# Substitutions in a minibinder against a DUF1579 protein

The target is a DUF1579 domain-containing protein from Alphaproteobacteria.

Target sequence: MRALLAALALAGCASVARADEPLAAMAFFEGCWVGAFEGAGELRDARCFSPMQGGKQWRDTHEVVGTGYGGETIYAWDADAGRIDIAYYANDGGLMRGAATSNAAGFDVSDARYVGADGSVQRLRSRYVRTTQGFETITEREEGGVWRPFMRIAYTRRAAE

Starting binder sequence: NMIGILFDYIGFFTSIKSIEKAKNDEELEEKAEALLEFLAKSPGMRKYYKKFLKIFEEAKDAEDFIEKLEELEKEAEKDFEKLYKRIKKASK

Every structure and binding effect described here is computed, and none has been measured.

## F7E and F80I

Q: What do F7E in the binder's helix 1 and F80I in helix 4 do to the starting design, the first parent?

A: Computed binding goes down sharply, and the binder can no longer be placed with confidence. In the parent, F7 lies against target Y69 and M151, and F80 against target A40 and L43. A charge probably suits the first nonpolar patch poorly, and isoleucine may underfill the second.

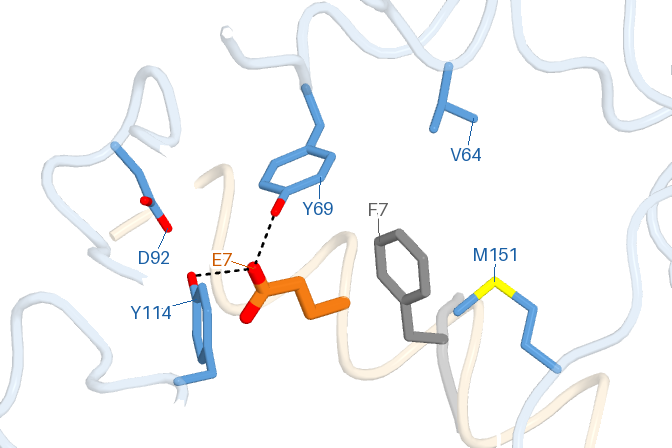
F7E near target Y69 and M151, with the old side chain gray, the new one orange and target residues blue. In every panel, a dashed line is a polar contact in that particular model; the discussion ignores those that don't recur across predictions.

## K17Y and E37R

Q: How does the binder fare with K17Y in helix 1 and E37R in helix 2?

A: The pair is predicted to be neutral, so the parent stays. Y17 keeps lysine's contact with target E38 and also reaches R152. R37 exchanges a salt bridge to target R148 for contact between like charges. Binder K21 loses its salt bridge, while binder T14 gains a hydrogen bond to the target R152 backbone, so gains and losses may cancel.

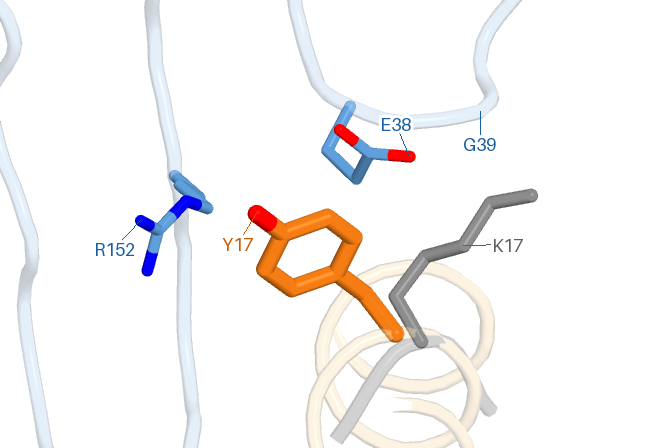
K17Y beside target E38, G39 and R152.

## F13Y and T14I

Q: What follows from F13Y and T14I, neighbors in helix 1?

A: They are predicted to diminish binding greatly. Y13 shifts from target G39 and A40 toward E38. I14 still touches target P149 and F150 but leaves M151. Binder I10 also loses target L43, and binder K21 its salt bridge, suggesting that the larger side chains unseat the helix.

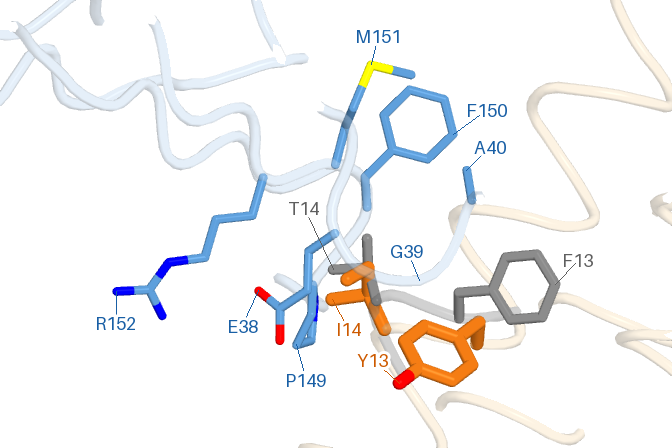
F13Y and T14I by target E38, G39, A40, P149, F150 and M151.

## K17G and K21R

Q: What if both of these helix 1 lysines change, through K17G and K21R?

A: Computed binding goes up, and this design becomes the parent. G17 gives up most of the contact with target E38. R21 keeps the salt bridge to E38 and now rests against target R152, despite their like charges. Arginine's flat, charged end can both pair with an acid and stack on another arginine, which may help, although the trial cannot separate the two substitutions.

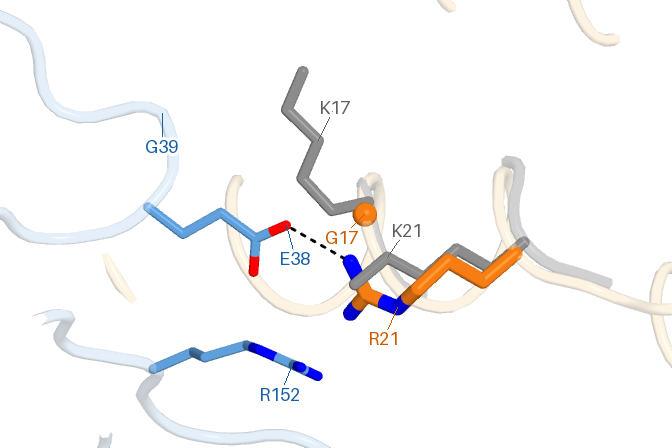
K17G and K21R near target E38, G39 and R152.

## F13V and Y84L

Q: How do the smaller side chains of F13V and Y84L perform?

A: The prediction is strongly deleterious. V13 retains target G39 but no longer reaches A40. In helix 4, L84 still touches target L43, but cannot make tyrosine's hydrogen bond to the target V65 backbone. New contacts with target P149 and R141 apparently fail to compensate.

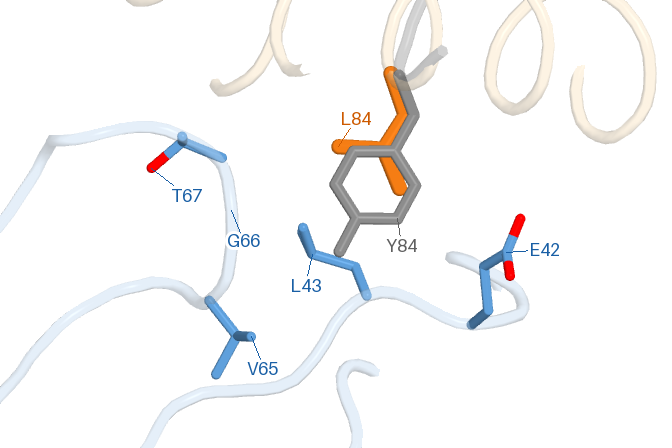
Y84L among target L43, V65, G66 and T67.

## R21E and E77R

Q: What comes of two charge reversals, R21E in helix 1 and E77R in helix 4?

A: Computed binding falls steeply. E21 replaces the salt bridge to target E38 with an acid facing an acid, and loses contact with target R152. R77 gains a hydrogen bond to the backbone of target G39, which glutamate only grazed. Repulsion at position 21 is the likelier cause.

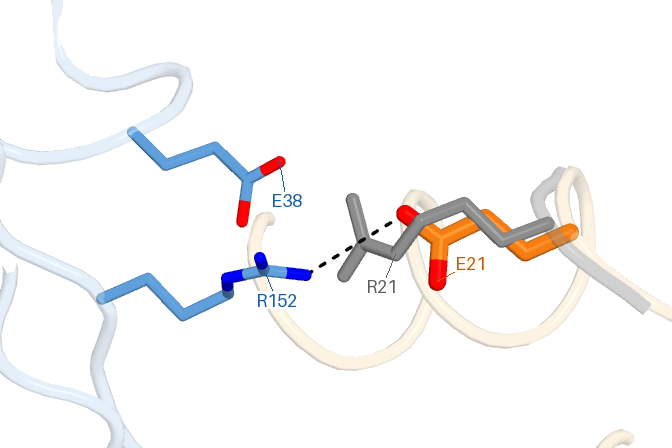
R21E near target E38 and R152.

## I3F and F80Y

Q: What is the effect of I3F, at the start of helix 1, with F80Y?

A: A large drop in binding is predicted. F3 touches target Y69 as well as T67, and Y80 keeps target A40 and L43 while adding a hydrogen bond to the A40 backbone. Binder L6 loses target L43, perhaps displaced by the added bulk, but the contacts explain little of so large a drop.

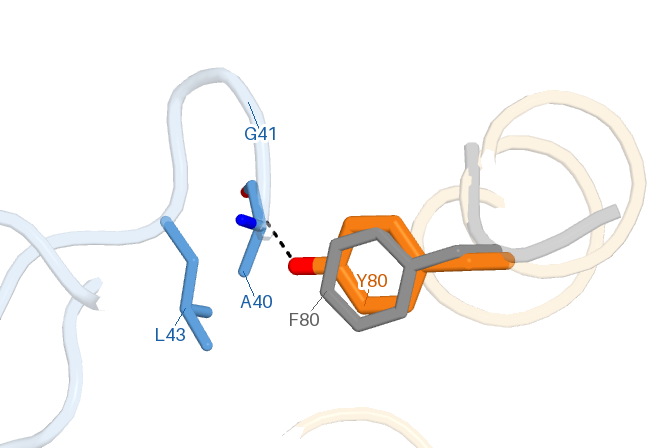
F80Y beside target A40, G41 and L43.

## F13Y and R21Q

Q: What happens when F13Y is combined with R21Q?

A: Together they are predicted to be highly deleterious. Y13 touches target G39 but loses A40, and binder S18 leaves target P149. Uncharged Q21 makes no lasting contact, forfeiting the salt bridge to target E38. This fits a need for positive charge at position 21, though Y13 may share the cost.

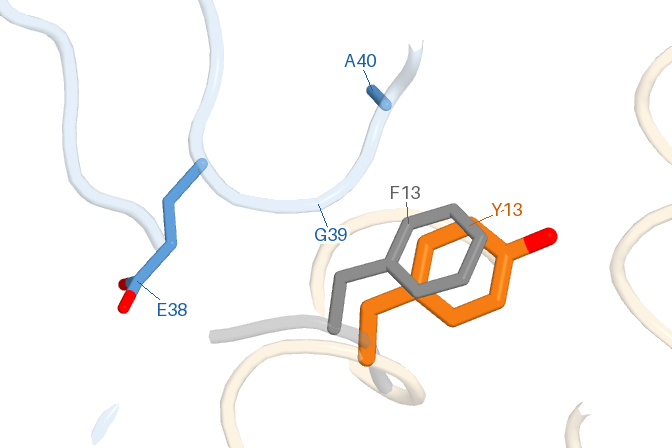
F13Y near target E38, G39 and A40.

## I10M and T14M

Q: How does helix 1 respond to I10M and T14M?

A: Computed binding goes far down. M10 touches the same target residues as isoleucine: F37, L43 and M151. M14 covers target P149 through R152, but loses the hydrogen bond that T14 makes to the R152 backbone in this parent. Binder S18 also leaves target P149. Long, flexible side chains may fit here less well than compact, branched ones.

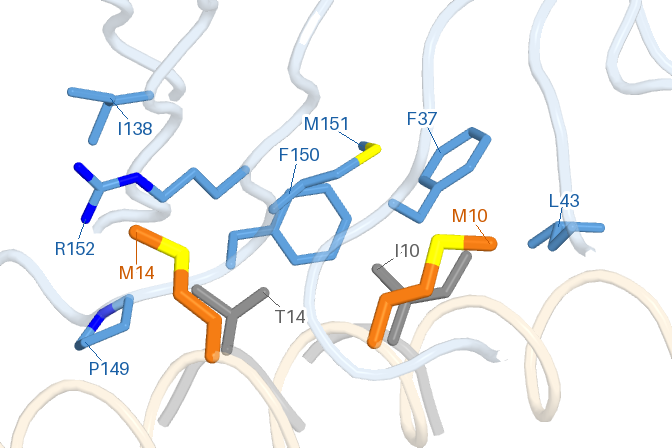
I10M and T14M against target F37, L43, P149, F150, M151 and R152.

## L6I and E77F

Q: What do L6I in helix 1 and E77F in helix 4 do?

A: Computed binding is about unchanged, and neither is kept. I6 draws back from target L43, which leucine contacts, while F77 gains contact with target A40 and G41. The effects may offset each other, or both may be small.

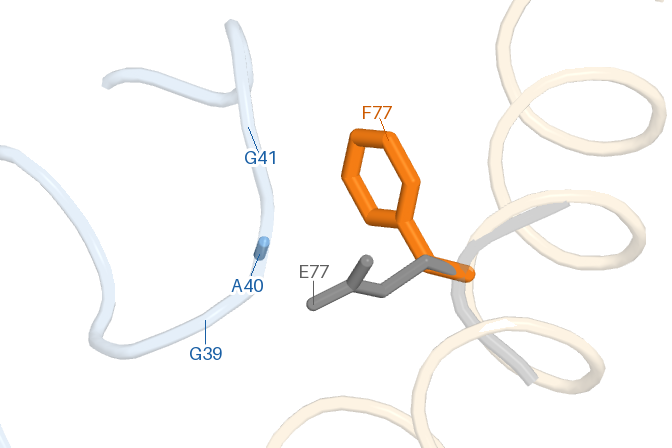
E77F beside target G39, A40 and G41.

## I10L and F13Y

Q: Where does pairing I10L with F13Y lead?

A: The pair is predicted to diminish binding. L10 keeps target F37 and L43 but loses M151, while Y13 preserves phenylalanine's contacts with target G39 and A40. Isoleucine's shape may bridge this nonpolar patch better. However, every trial containing F13Y has fared worse than its parent, so the added hydroxyl could also matter.

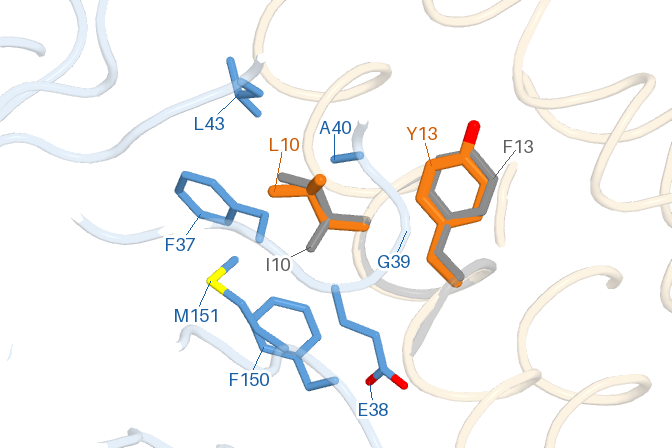
I10L and F13Y by target F37, G39, A40, L43 and M151.

## F7N and F80R

Q: What results from the polar substitutions F7N and F80R?

A: Computed binding drops drastically, leaving no reliable bound arrangement. The parent's F7 rests on target Y69, and its F80 on target A40 and L43. As with F7E and F80I, removing both rings probably strips away essential nonpolar contact, though neither trial shows which matters more.

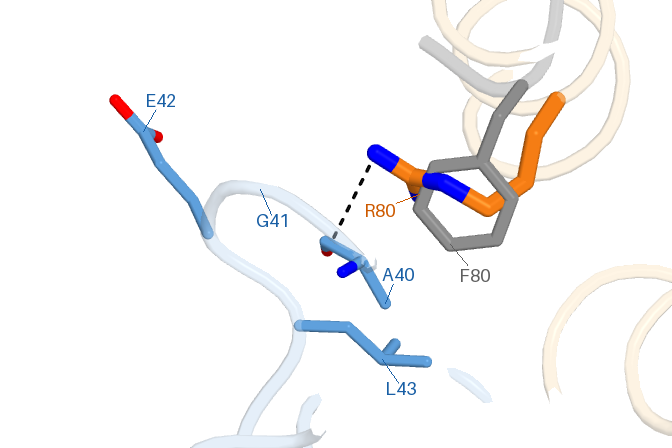
F80R near target A40, G41, E42 and L43.

## K41I and K88R

Q: How do K41I in helix 2 and K88R in helix 4 compare with the parent?

A: They are predicted to be neutral and are not carried forward. I41 makes fuller contact with target E143 than lysine does, though it cannot pair with the charge. R88 lies against target G66 just as lysine does. Both positions seem to tolerate these changes.

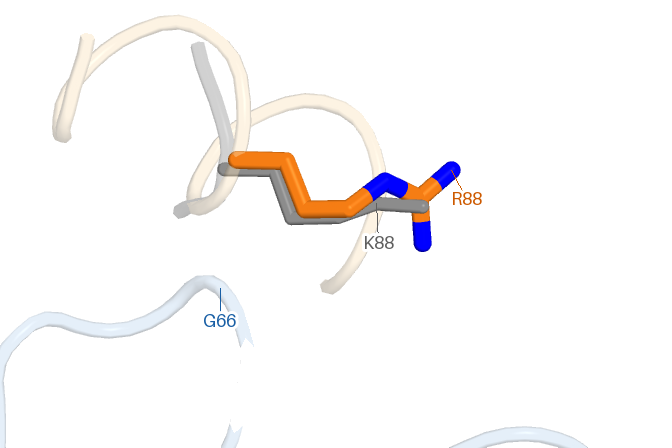
K88R beside target G66.

## Y84W and S91A

Q: What happens to helix 4's interface with Y84W and S91A?

A: The substitutions are predicted to diminish binding severely. W84 spreads over target L43, G66 and T67, but loses the hydrogen bond to the V65 backbone. A91 lacks the hydroxyl that bonds to the target G66 backbone, and binder K88 leaves G66 too. This target loop seems to need hydrogen-bond partners more than extra bulk.

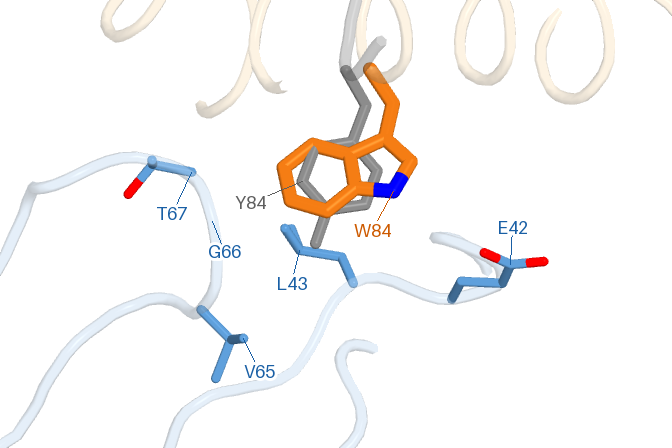
Y84W against target L43, V65, G66 and T67.

## L6M and F38T

Q: What is the result of L6M in helix 1 with F38T in helix 2?

A: They are predicted to boost binding, and the design becomes the parent. M6 keeps target L43 and extends to V64 and T67. Binder F38 only brushes target R141 and E143, whereas T38 forms a hydrogen bond to E143. New hydrogen bonds also join the backbones of binder G11 and target F150, and the binder A34 backbone to target R148. Methionine's reach and threonine's fit to a charged surface could each contribute.

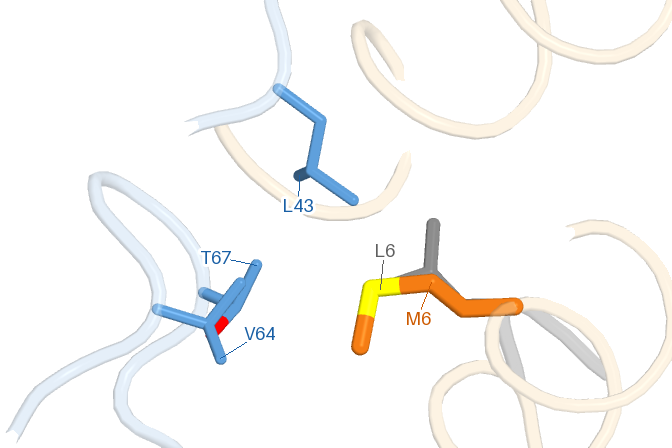
L6M against target L43, V64 and T67.

## D8E and E37D

Q: What do the exchanges between acids, D8E in helix 1 and E37D in helix 2, bring?

A: Computed binding holds about level, so the parent stays. Position 8 has no lasting target contact with either acid. The shorter D37 keeps the salt bridge to target R148, though it sits near the like charge of target E143.

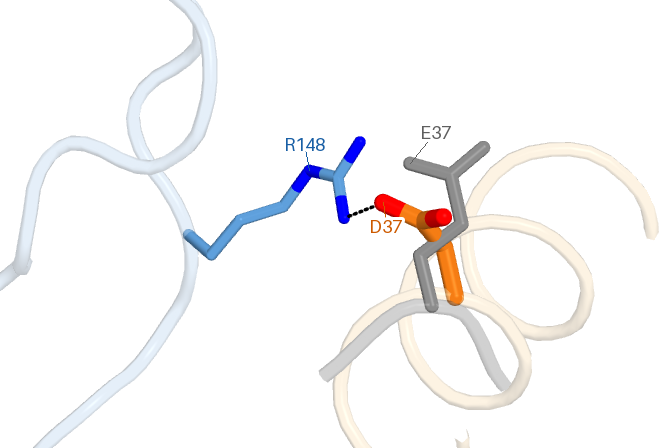
E37D beside target R148.

## F80L and I87H

Q: How does the binder fare with F80L and I87H, both in helix 4?

A: Computed binding goes down. L80 keeps target A40 but loses L43. H87 stays on target T67 and adds a hydrogen bond to its backbone, but binder S91 loses its hold on target G66 and T67. The backbone bond between binder G11 and target F150 also disappears. These losses seem to outweigh the new bond.

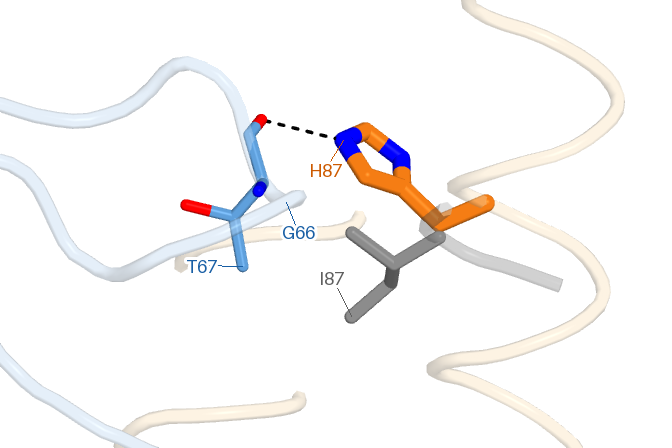
I87H near target G66 and T67.

## D8E and E73L

Q: What follows when D8E is paired with E73L in helix 4?

A: The predicted effect is neutral, and neither is kept. Neither position makes a lasting target contact before or after, which probably explains the lack of change.

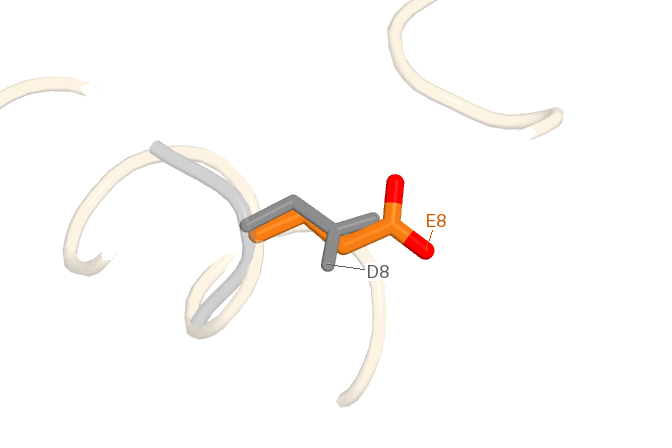
D8E, with no target residue close enough to be drawn.

## The final design

The best design carries L6M, K17G, K21R and F38T. It is predicted to bind better than the starting design, with a confidently modelled interface.

Final binder sequence: NMIGIMFDYIGFFTSIGSIERAKNDEELEEKAEALLETLAKSPGMRKYYKKFLKIFEEAKDAEDFIEKLEELEKEAEKDFEKLYKRIKKASK

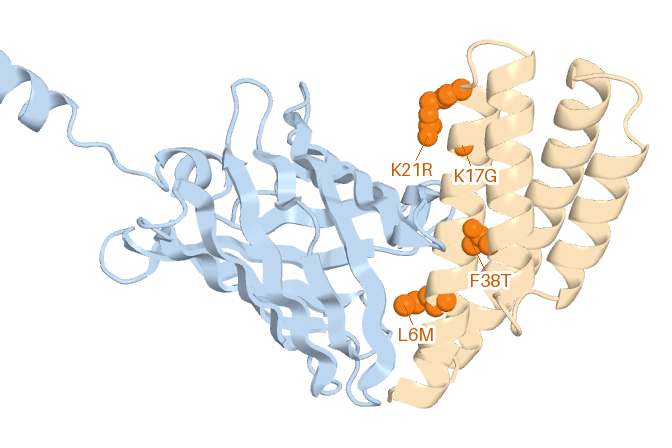
The final complex, with the target pale blue, the binder pale orange and side chains that differ from the start as orange spheres.

## What this target wants from a binder

Since substitutions come in pairs, preferences at single positions are inferences. The predictions favor a closely fitted nonpolar core: binder M6, F7, I10 and F80 cover target F37, A40, L43, V64, Y69 and M151, with F13 over target G39 and A40. They favor phenylalanine at 7, 13 and 80, isoleucine at 10, and methionine's reach at 6.

Around that core, the predictions favor hydroxyl groups. Binder T14, Y84 and S91 bond to the target backbone at R152, V65 and G66, respectively, and binder T38 bonds to target E143. Position 21 does best with a positive charge facing target E38, as arginine alongside G17. Either acid at binder position 37 pairs with target R148, though that bridge appears less important. Positions 8, 41, 73 and 88 tolerate the changes tried.

The predictions argue against polar or charged residues in the core, smaller replacements for its rings, bulkier residues at 14, and loss of the positive charge at 21. They also disfavor trading the hydroxyls at 84 and 91 for nonpolar surface, and an added contact or hydrogen bond often fails to help when existing ones are lost.